# Mutations in a minibinder against a valyl-tRNA synthetase arm domain

The target is a bacterial protein containing a valyl-tRNA synthetase tRNA-binding arm domain: MPLRELAAELYRLTRKVEDLEKRLAALGSAPSPERTTLEAELFQAKKDRDHLRKVLEAKKEKPLV

The starting design is a 92-residue minibinder: GPEEDSSDALRHFQEVLEIIFDFIVDSARRNGLDPDDAEEKFDDVTADALDIALAEAAALGDEEAVREIRRVQARQRRRVRNRIRSLRRRSR

Structure prediction before any mutation:
Amino acid sequence: MPLRELAAELYRLTRKVEDLEKRLAALGSAPSPERTTLEAELFQAKKDRDHLRKVLEAKKEKPLV
Amino acid sequence: GPEEDSSDALRHFQEVLEIIFDFIVDSARRNGLDPDDAEEKFDDVTADALDIALAEAAALGDEEAVREIRRVQARQRRRVRNRIRSLRRRSR
């Protein structure tokens, strides 16, 4: 993945995490199927974001392409 | 400072810029990138992320956010150039 695409995707995932956190806060604490779905989406979005951060950090050890 | 007053969206955009800033500075240290080339590479790498951030601000009709995001990017571009100039002066 080119650095430009990686940076753009990292931003998209960071924004997605923020959006999901806001939607969960607006939904409140009561259990519901919608809440469960949003929690799963948030977990995956955070995992993907953290993965891309690690990929970018690893690229610092290699020549710029 | 600006980080303390920023919305979560602007703060996250700035976080991505700092990651790219560190990457460009590290590359310049290893590969002898001159300051103008480093700033240009920073622009190339961050271009799509900036477009996404500006489109989001524009969709909300938030002209102040558009200007603020541009100011943050301009500041980061200057920091990359200045940092690499400092590294070259010290390596003499």
């Amino acid at each position: 993945m080119p650095l430009r695409e990686l940076a753009a995707e990292l931003y998209r995932l960071t924004r997605k995490v923020e959006d999901l956190e806001k939607r969960l806060a607006a939904l409140g604490s009561a259990p519901s199927p919608e809440r469960t779905t949003l929690e799963a989406e948030l977990f995956q979005a955070k995992k993907d974001r953290d993965h891309l951060r690690k990929v970018l950090e690893a690229k610092k050890e290699k020549p710029l392409v | 400072g600006p980080e303390e007053d920023s919305s979560d969206a602007l703060r996250h955009f700035q976080e991505v810029l700092e990651i790219i800033f560190d990457f460009i500075v590290d590359s310049a240290r290893r590969n002898g990138l001159d300051p103008d080339d480093a700033e240009e590479k920073f622009d190339d790498v961050t271009a799509d992320a900036l477009d996404i951030a500006l489109a989001e601000a524009a969709a909300l009709g938030d002209e102040e956010a558009v200007r603020e995001i541009r100011r943050v990017q301009a500041r980061q571009r200057r920091r990359v150039r200045n940092r690499i100039r400092s590294l070259r002066r010290r390596s003499r």

All structures and binding changes described here are computed predictions, not laboratory measurements.

The site spans two helical stretches of the target. One presents Leu3, Ala7, Ala8, Leu10, Tyr11 and Thr14, bordered by Arg4, Arg12, Arg15 and Glu18. The other contributes Arg53, Leu56, Lys59 and Lys60, then runs into a short terminal loop. The binder lays its first two helices against this surface. Each design is made from, and compared with, the template: the best design so far, initially the starting sequence.

## D8S

Binder Asp8, in helix 1, rests against target Glu18 despite their like charges. The D8S variant is likely to bind far less avidly than the template. It has no reliable bound position, and the starting contacts do not explain why removing an apparent repulsion should hurt.

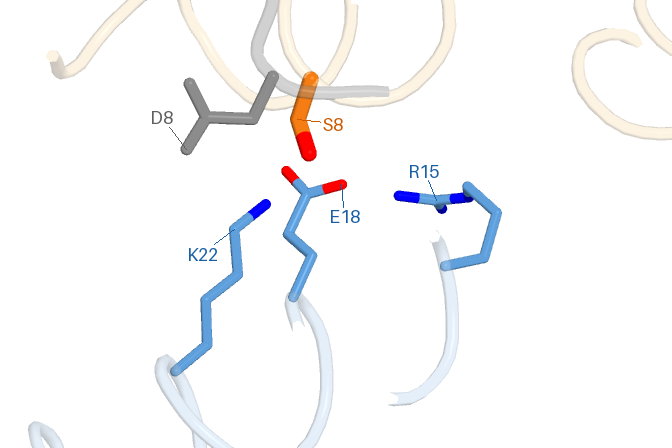
D8S overlaid on the template pose near target Arg15, Glu18 and Lys22, with the old side chain gray, the new one orange and target residues blue. The close-ups each come from a single predicted structure, whose polar contacts are dashed; the description keeps to bonds found in a majority of the models.

## F13M and D44F

Binder Phe13 packs against target Tyr11, while Asp44 in binder helix 2 grazes target Arg4. Together, F13M and D44F are predicted to be strongly unfavorable for binding. The complex becomes uncertain. Lost aromatic packing is a plausible cause, but the two effects cannot be separated.

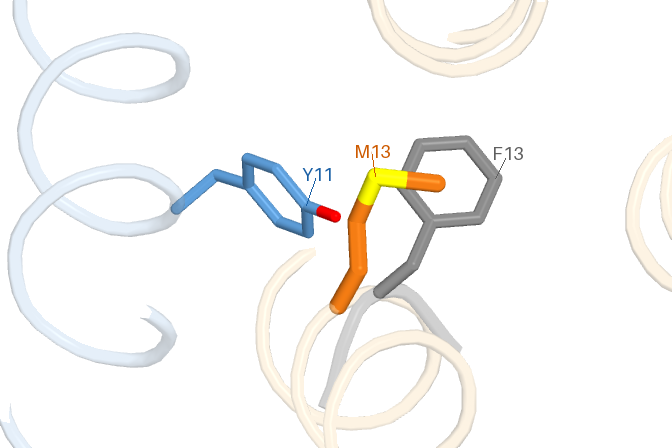
F13M overlaid on the template pose beside target Tyr11.

## D26L and E56M

Binder Asp26 brushes target Lys60, and binder Glu56 makes a hydrogen bond to target Tyr11 and a salt bridge with Arg15. With D26L and E56M, interaction with the target is expected to be heavily disfavored. No dependable pose emerges. Methionine cannot reproduce those polar bonds, though D26L may contribute too.

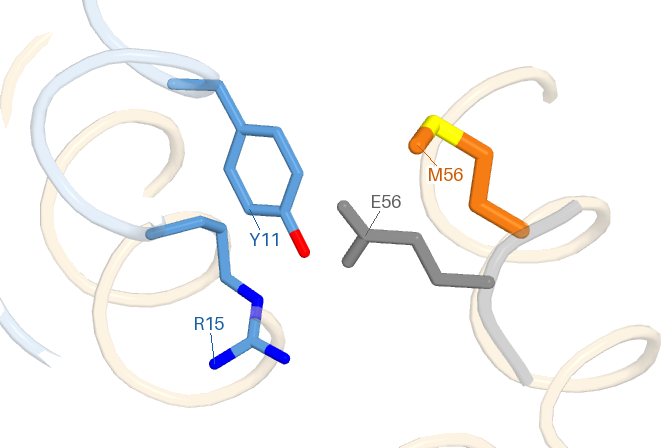
E56M overlaid on the template pose near target Tyr11 and Arg15.

## D48G

Asp48, in binder helix 2, lies against target Arg4. Compared with the template, the binder carrying D48G shows a large loss of predicted affinity. Its placement is unresolved. Glycine removes an acid beside an arginine and may also loosen the helix.

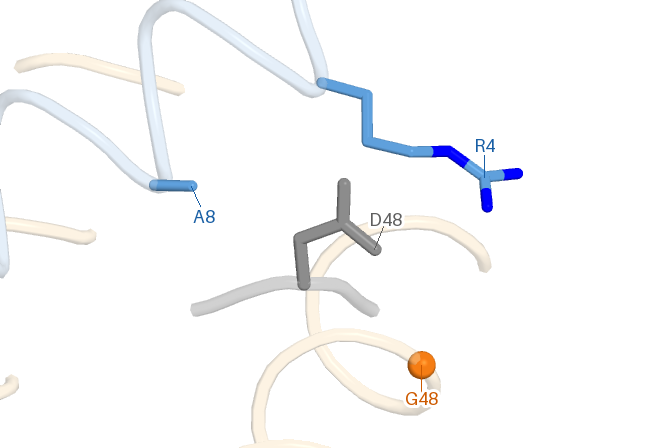
D48G overlaid on the template pose near target Arg4 and Ala8.

## A53L

Ala53, in binder helix 2, contacts target Tyr11. The A53L variant is likely to bind much more weakly than the template. Its contacts cannot be assigned reliably, but the space beside the tyrosine may be too tight for leucine.

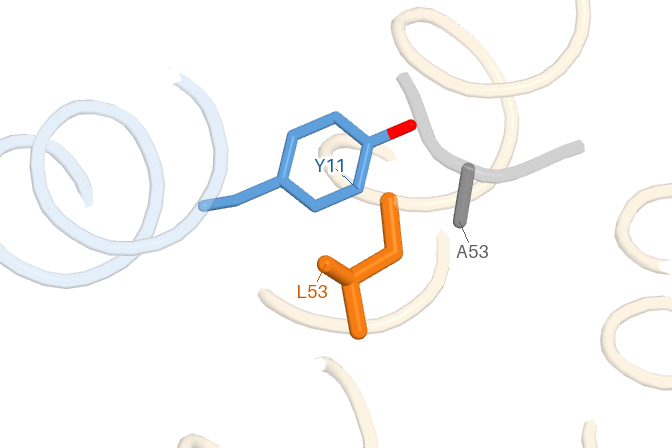
A53L beside target Tyr11.

## D48Q and A49W

Binder Asp48 meets target Arg4, and its neighbor Ala49 lightly touches target Ala7, Ala8 and Tyr11. D48Q with A49W is computed to be highly unfavorable for binding. No convincing complex forms. Tryptophan may crowd the closely facing helices, and the lost charge could add to the cost.

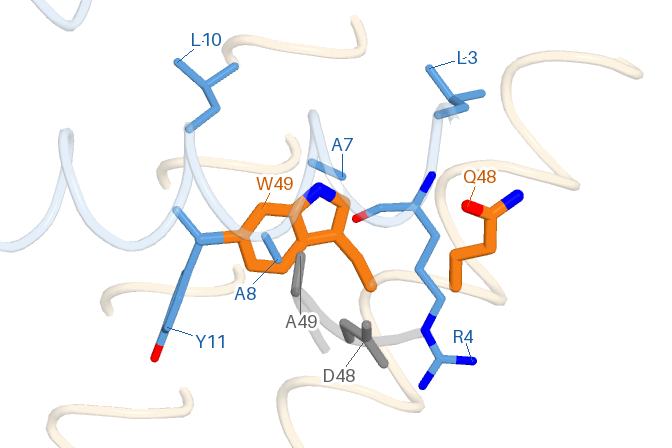
A49W and D48Q with target Leu3, Arg4, Ala7, Ala8, Leu10 and Tyr11.

## I20V

Ile20, in binder helix 1, sits against target Ala7 and Leu56. With I20V, the interaction is predicted to be strongly disfavored. The binding mode becomes uncertain although only one carbon is removed, suggesting that this hydrophobic contact depends on a close fit.

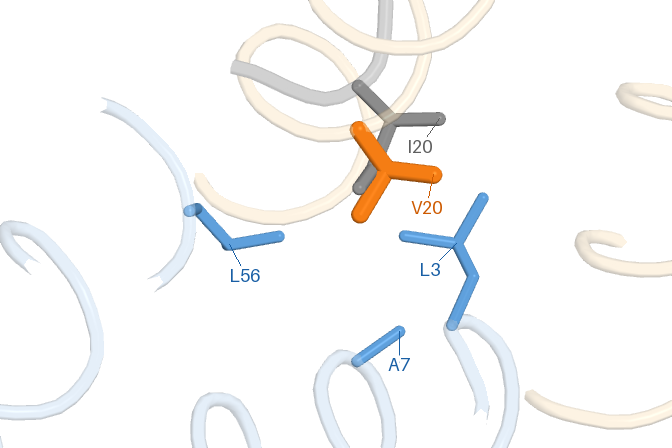
I20V among target Leu3, Ala7 and Leu56.

## F13Y and I20M

Binder Phe13 contacts target Tyr11, and binder Ile20 contacts target Ala7 and Leu56. Relative to the template, the design carrying F13Y and I20M shows a steep drop in modelled affinity. It lacks a trustworthy pose. The added hydroxyl, the more flexible methionine or both could disturb the packing.

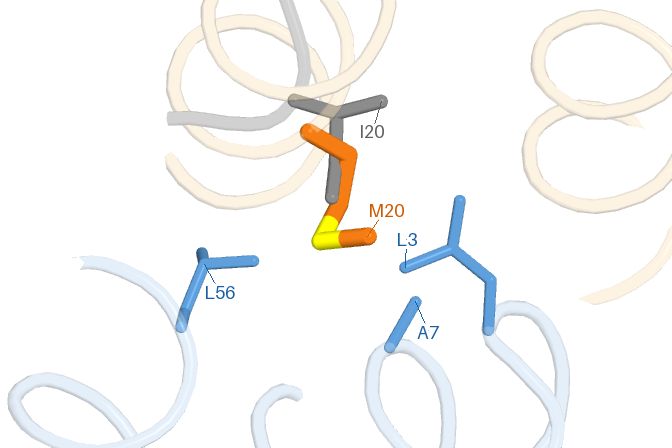
I20M among target Leu3, Ala7 and Leu56.

## E56Y

The carboxylate of binder Glu56 engages both Tyr11 and Arg15 of the target. The E56Y variant is likely to bind far less avidly than the template. No clear bound arrangement remains. Since this mutation stands alone, it strengthens the inference that the acid matters here.

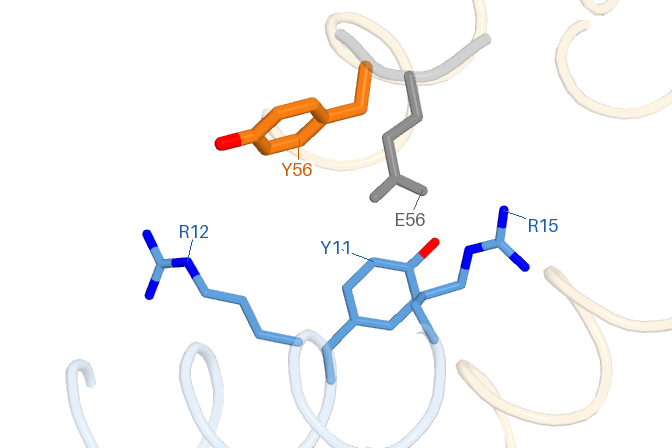
E56Y overlaid on the template pose near target Tyr11, Arg12 and Arg15.

## H12L

His12, in binder helix 1, packs against target Thr14. H12L is predicted to be favorable for binding, and this design becomes the template.

Leu12 keeps that contact and also reaches target Tyr11, Arg15 and Glu18. Farther along the helix, binder Phe23 gains packing against target Leu56. Arginine and glutamate have hydrocarbon stems beneath their charged tips, so leucine probably suits this patch better than the more polar histidine does.

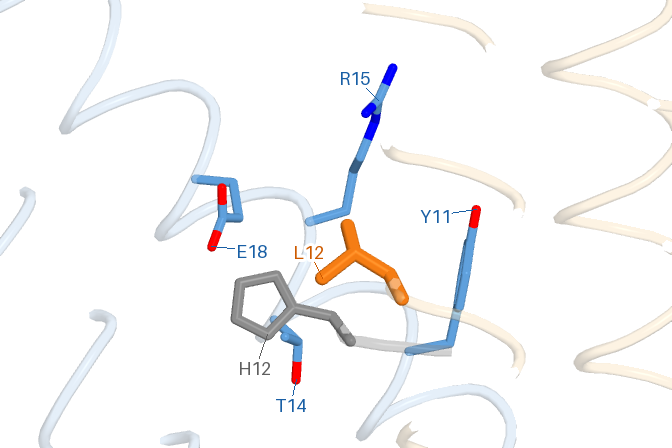
H12L with target Tyr11, Thr14, Arg15 and Glu18.

## D48G with Leu12 in place

In the new template, binder Asp48 both packs against target Arg4 and forms a salt bridge with it. With D48G, the interaction is again expected to be heavily disfavored. The pose is unreliable, so Leu12 apparently cannot offset the missing acid or the added backbone flexibility.

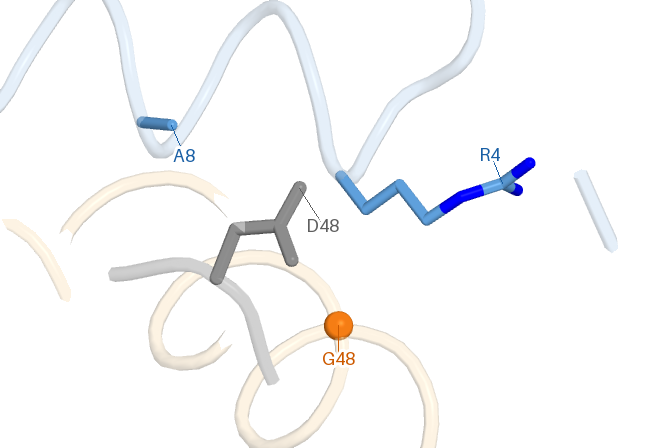
D48G near target Arg4 and Ala8.

## D8S and V45I

Binder Asp8, still near target Glu18, now forms a salt bridge with target Lys22, while binder Val45 contacts target Leu3. Against the template, the binder carrying D8S and V45I shows a large loss of computed affinity. It cannot be placed with confidence. The earlier D8S result makes that mutation the likelier cause, perhaps here through loss of the lysine pairing.

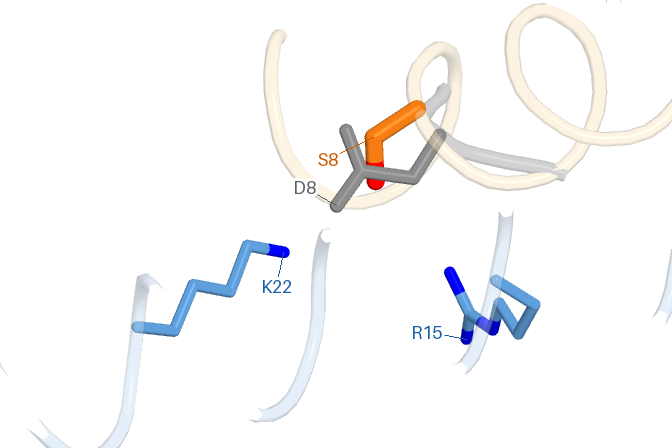
D8S overlaid on the template pose near target Arg15 and Lys22.

## A47L

Ala47, in binder helix 2, makes only glancing contact with target Arg4. The A47L variant is likely to bind much less tightly than the template. Its bound position is uncertain, and so marginal a contact does not explain the result.

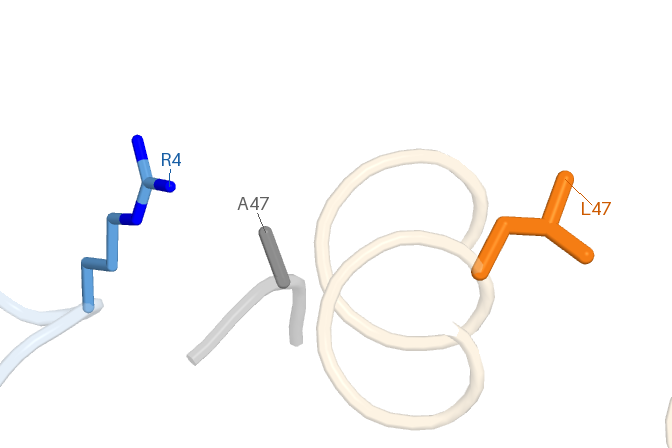
A47L overlaid on the template pose beside target Arg4.

## F23M and K41Q

Binder Phe23 nestles among target Leu3, Leu56, Lys59, Lys60 and Leu64, and binder Lys41 also touches Leu64. F23M with K41Q is predicted to be unfavorable for binding. Met23 retains target Leu3, Leu56 and Lys60 but loses Lys59 and Leu64, while Gln41 makes no consistent contact. Either mutation could weaken the hold on the target's terminal loop.

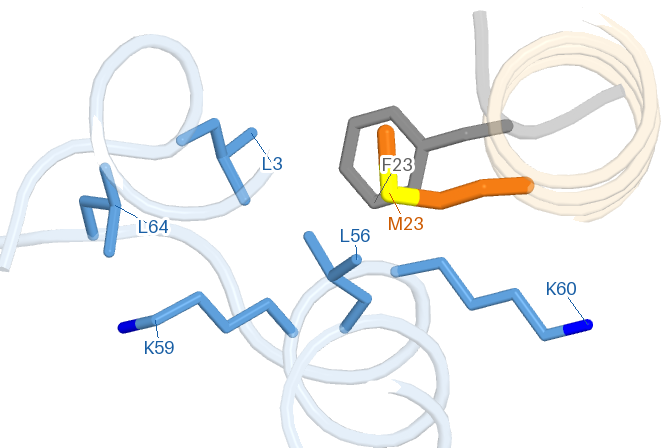
F23M among target Leu3, Leu56, Lys59, Lys60 and Leu64.

## A9W

Ala9, in binder helix 1, skims target Tyr11 and Arg15. With A9W, the modelled interaction is strongly disfavored. No well-defined complex results, possibly because the indole is too bulky for the gap.

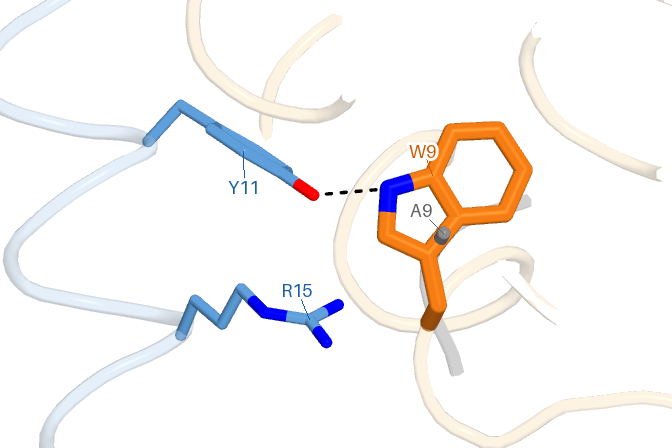
A9W beside target Tyr11 and Arg15.

## E56D

Binder Glu56 packs against target Tyr11 and Arg15, with a hydrogen bond to the first and a salt bridge to the second. Compared with the template, the binder carrying E56D shows a gain in predicted affinity. It becomes the template, retaining H12L.

Asp56 preserves both polar bonds while giving up packing against the tyrosine. Elsewhere, binder Asn31 gains a hydrogen bond to the backbone of target Lys62, and binder Glu15 comes near the like-charged target Glu18. Unlike methionine or tyrosine, aspartate keeps the charge, and its shorter chain may lose less freedom on binding.

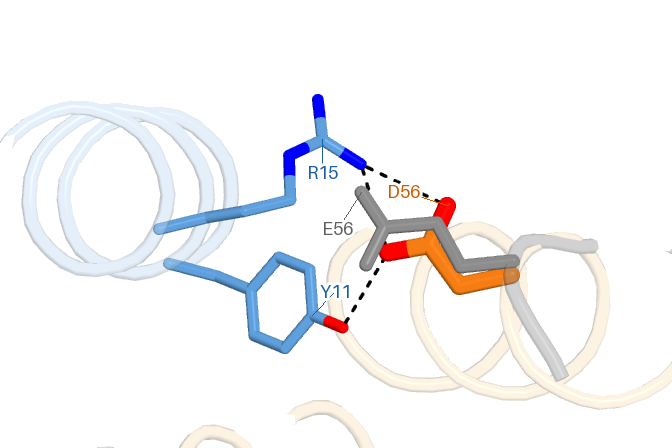
E56D with target Tyr11 and Arg15.

## F23E and D44E

Binder Phe23 contacts target Leu3, Leu56, Lys59, Lys60 and Leu64, whereas binder Asp44 just reaches target Arg4. With F23E and D44E, the interaction is expected to be disfavored.

Glu23 gains a hydrogen bond to the backbone of target Lys60 but loses Leu56 and Leu64, and Glu44 stays peripheral. Among other shifts, binder Asn31 loses its bond to target Lys62. Despite the nearby lysines, this pocket seems to prefer a broad hydrophobic ring.

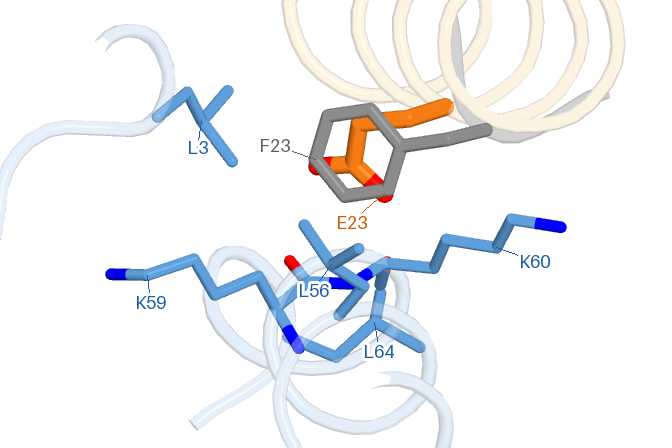
F23E among target Leu3, Leu56, Lys59, Lys60 and Leu64.

## D44E and V45I

In binder helix 2, Asp44 grazes target Arg4 and Val45 rests on target Leu3. D44E with V45I is computed to be favorable for binding, and both mutations join the template.

Glu44 and Ile45 keep the same partners, so the contact changes lie elsewhere. Binder Asn31 gains a hydrogen bond to the backbone of target Lys60, and binder Leu33 and Asp37 pack against target Val65. Binder Ile19 loses its packing with target Leu10, and binder Arg30 its salt bridge with target Glu61. The larger side chains may settle the binder toward the terminal loop, but neither is tested alone.

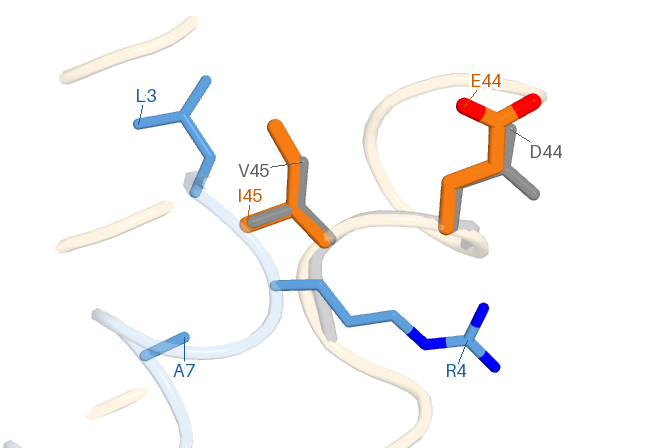
V45I and D44E near target Leu3, Arg4 and Ala7.

## A9I and I19E

Binder Ala9 lightly touches target Tyr11, and binder Ile19 brushes target Leu10, Arg53 and Leu56. With A9I and I19E, the interaction is predicted to be strongly disfavored.

Ile9 makes only faint contacts, while Glu19 forms a salt bridge with target Arg53. Binder Val16 and Ile20 gain packing, but Leu12 loses target Tyr11, and binder Leu33 and Asp37 lose target Val65. The new salt bridge apparently does not pay for this rearrangement, which either mutation could cause.

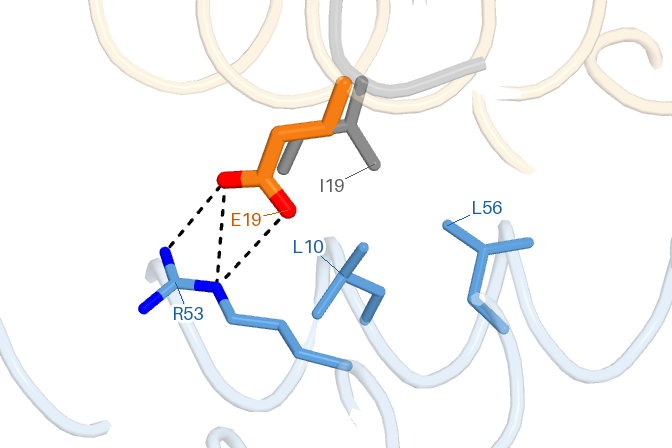
I19E near target Leu10, Arg53 and Leu56.

## The design carrying H12L, D44E, V45I and E56D

The best design overall has a confidently modelled interface and is predicted to bind far better than the starting design: GPEEDSSDALRLFQEVLEIIFDFIVDSARRNGLDPDDAEEKFDEITADALDIALADAAALGDEEAVREIRRVQARQRRRVRNRIRSLRRRSR

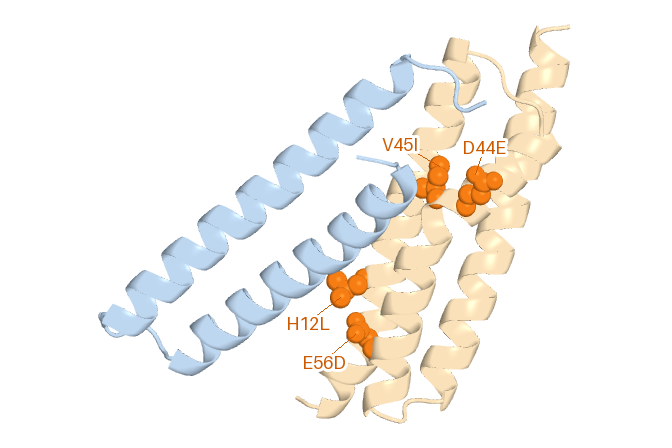
The final complex, with the target pale blue, the binder pale orange and the side chains changed from the start as orange spheres.

## What this target wants from a binder

The predictions favor close nonpolar packing around target Tyr11, supplied by binder Leu12, Phe13, Val16, Ile52 and a small Ala53. Farther along, they favor isoleucine at binder position 20 against target Ala7, and an aromatic ring at position 23 among the target's leucines and lysine stems, although the evidence for the ring comes from paired mutations. Binder Ile45, favored together with Glu44, covers target Leu3. Binder Asn31, Leu33, Asp37 and Lys41 extend the interface onto the target's terminal loop through packing and backbone hydrogen bonds.

Around this core, the predictions favor binder acids facing target bases: Asp8 at Lys22, Asp48 at Arg4, and Asp56 at Arg15, where the short acid also bonds to target Tyr11.

They disfavor removing those acids, trimming binder Ile20, or putting bulky residues in place of binder Ala9, Ala47, Ala53 and possibly Ala49. A lightly contacting position does not necessarily offer spare room, and a new polar bond may not make up for lost packing.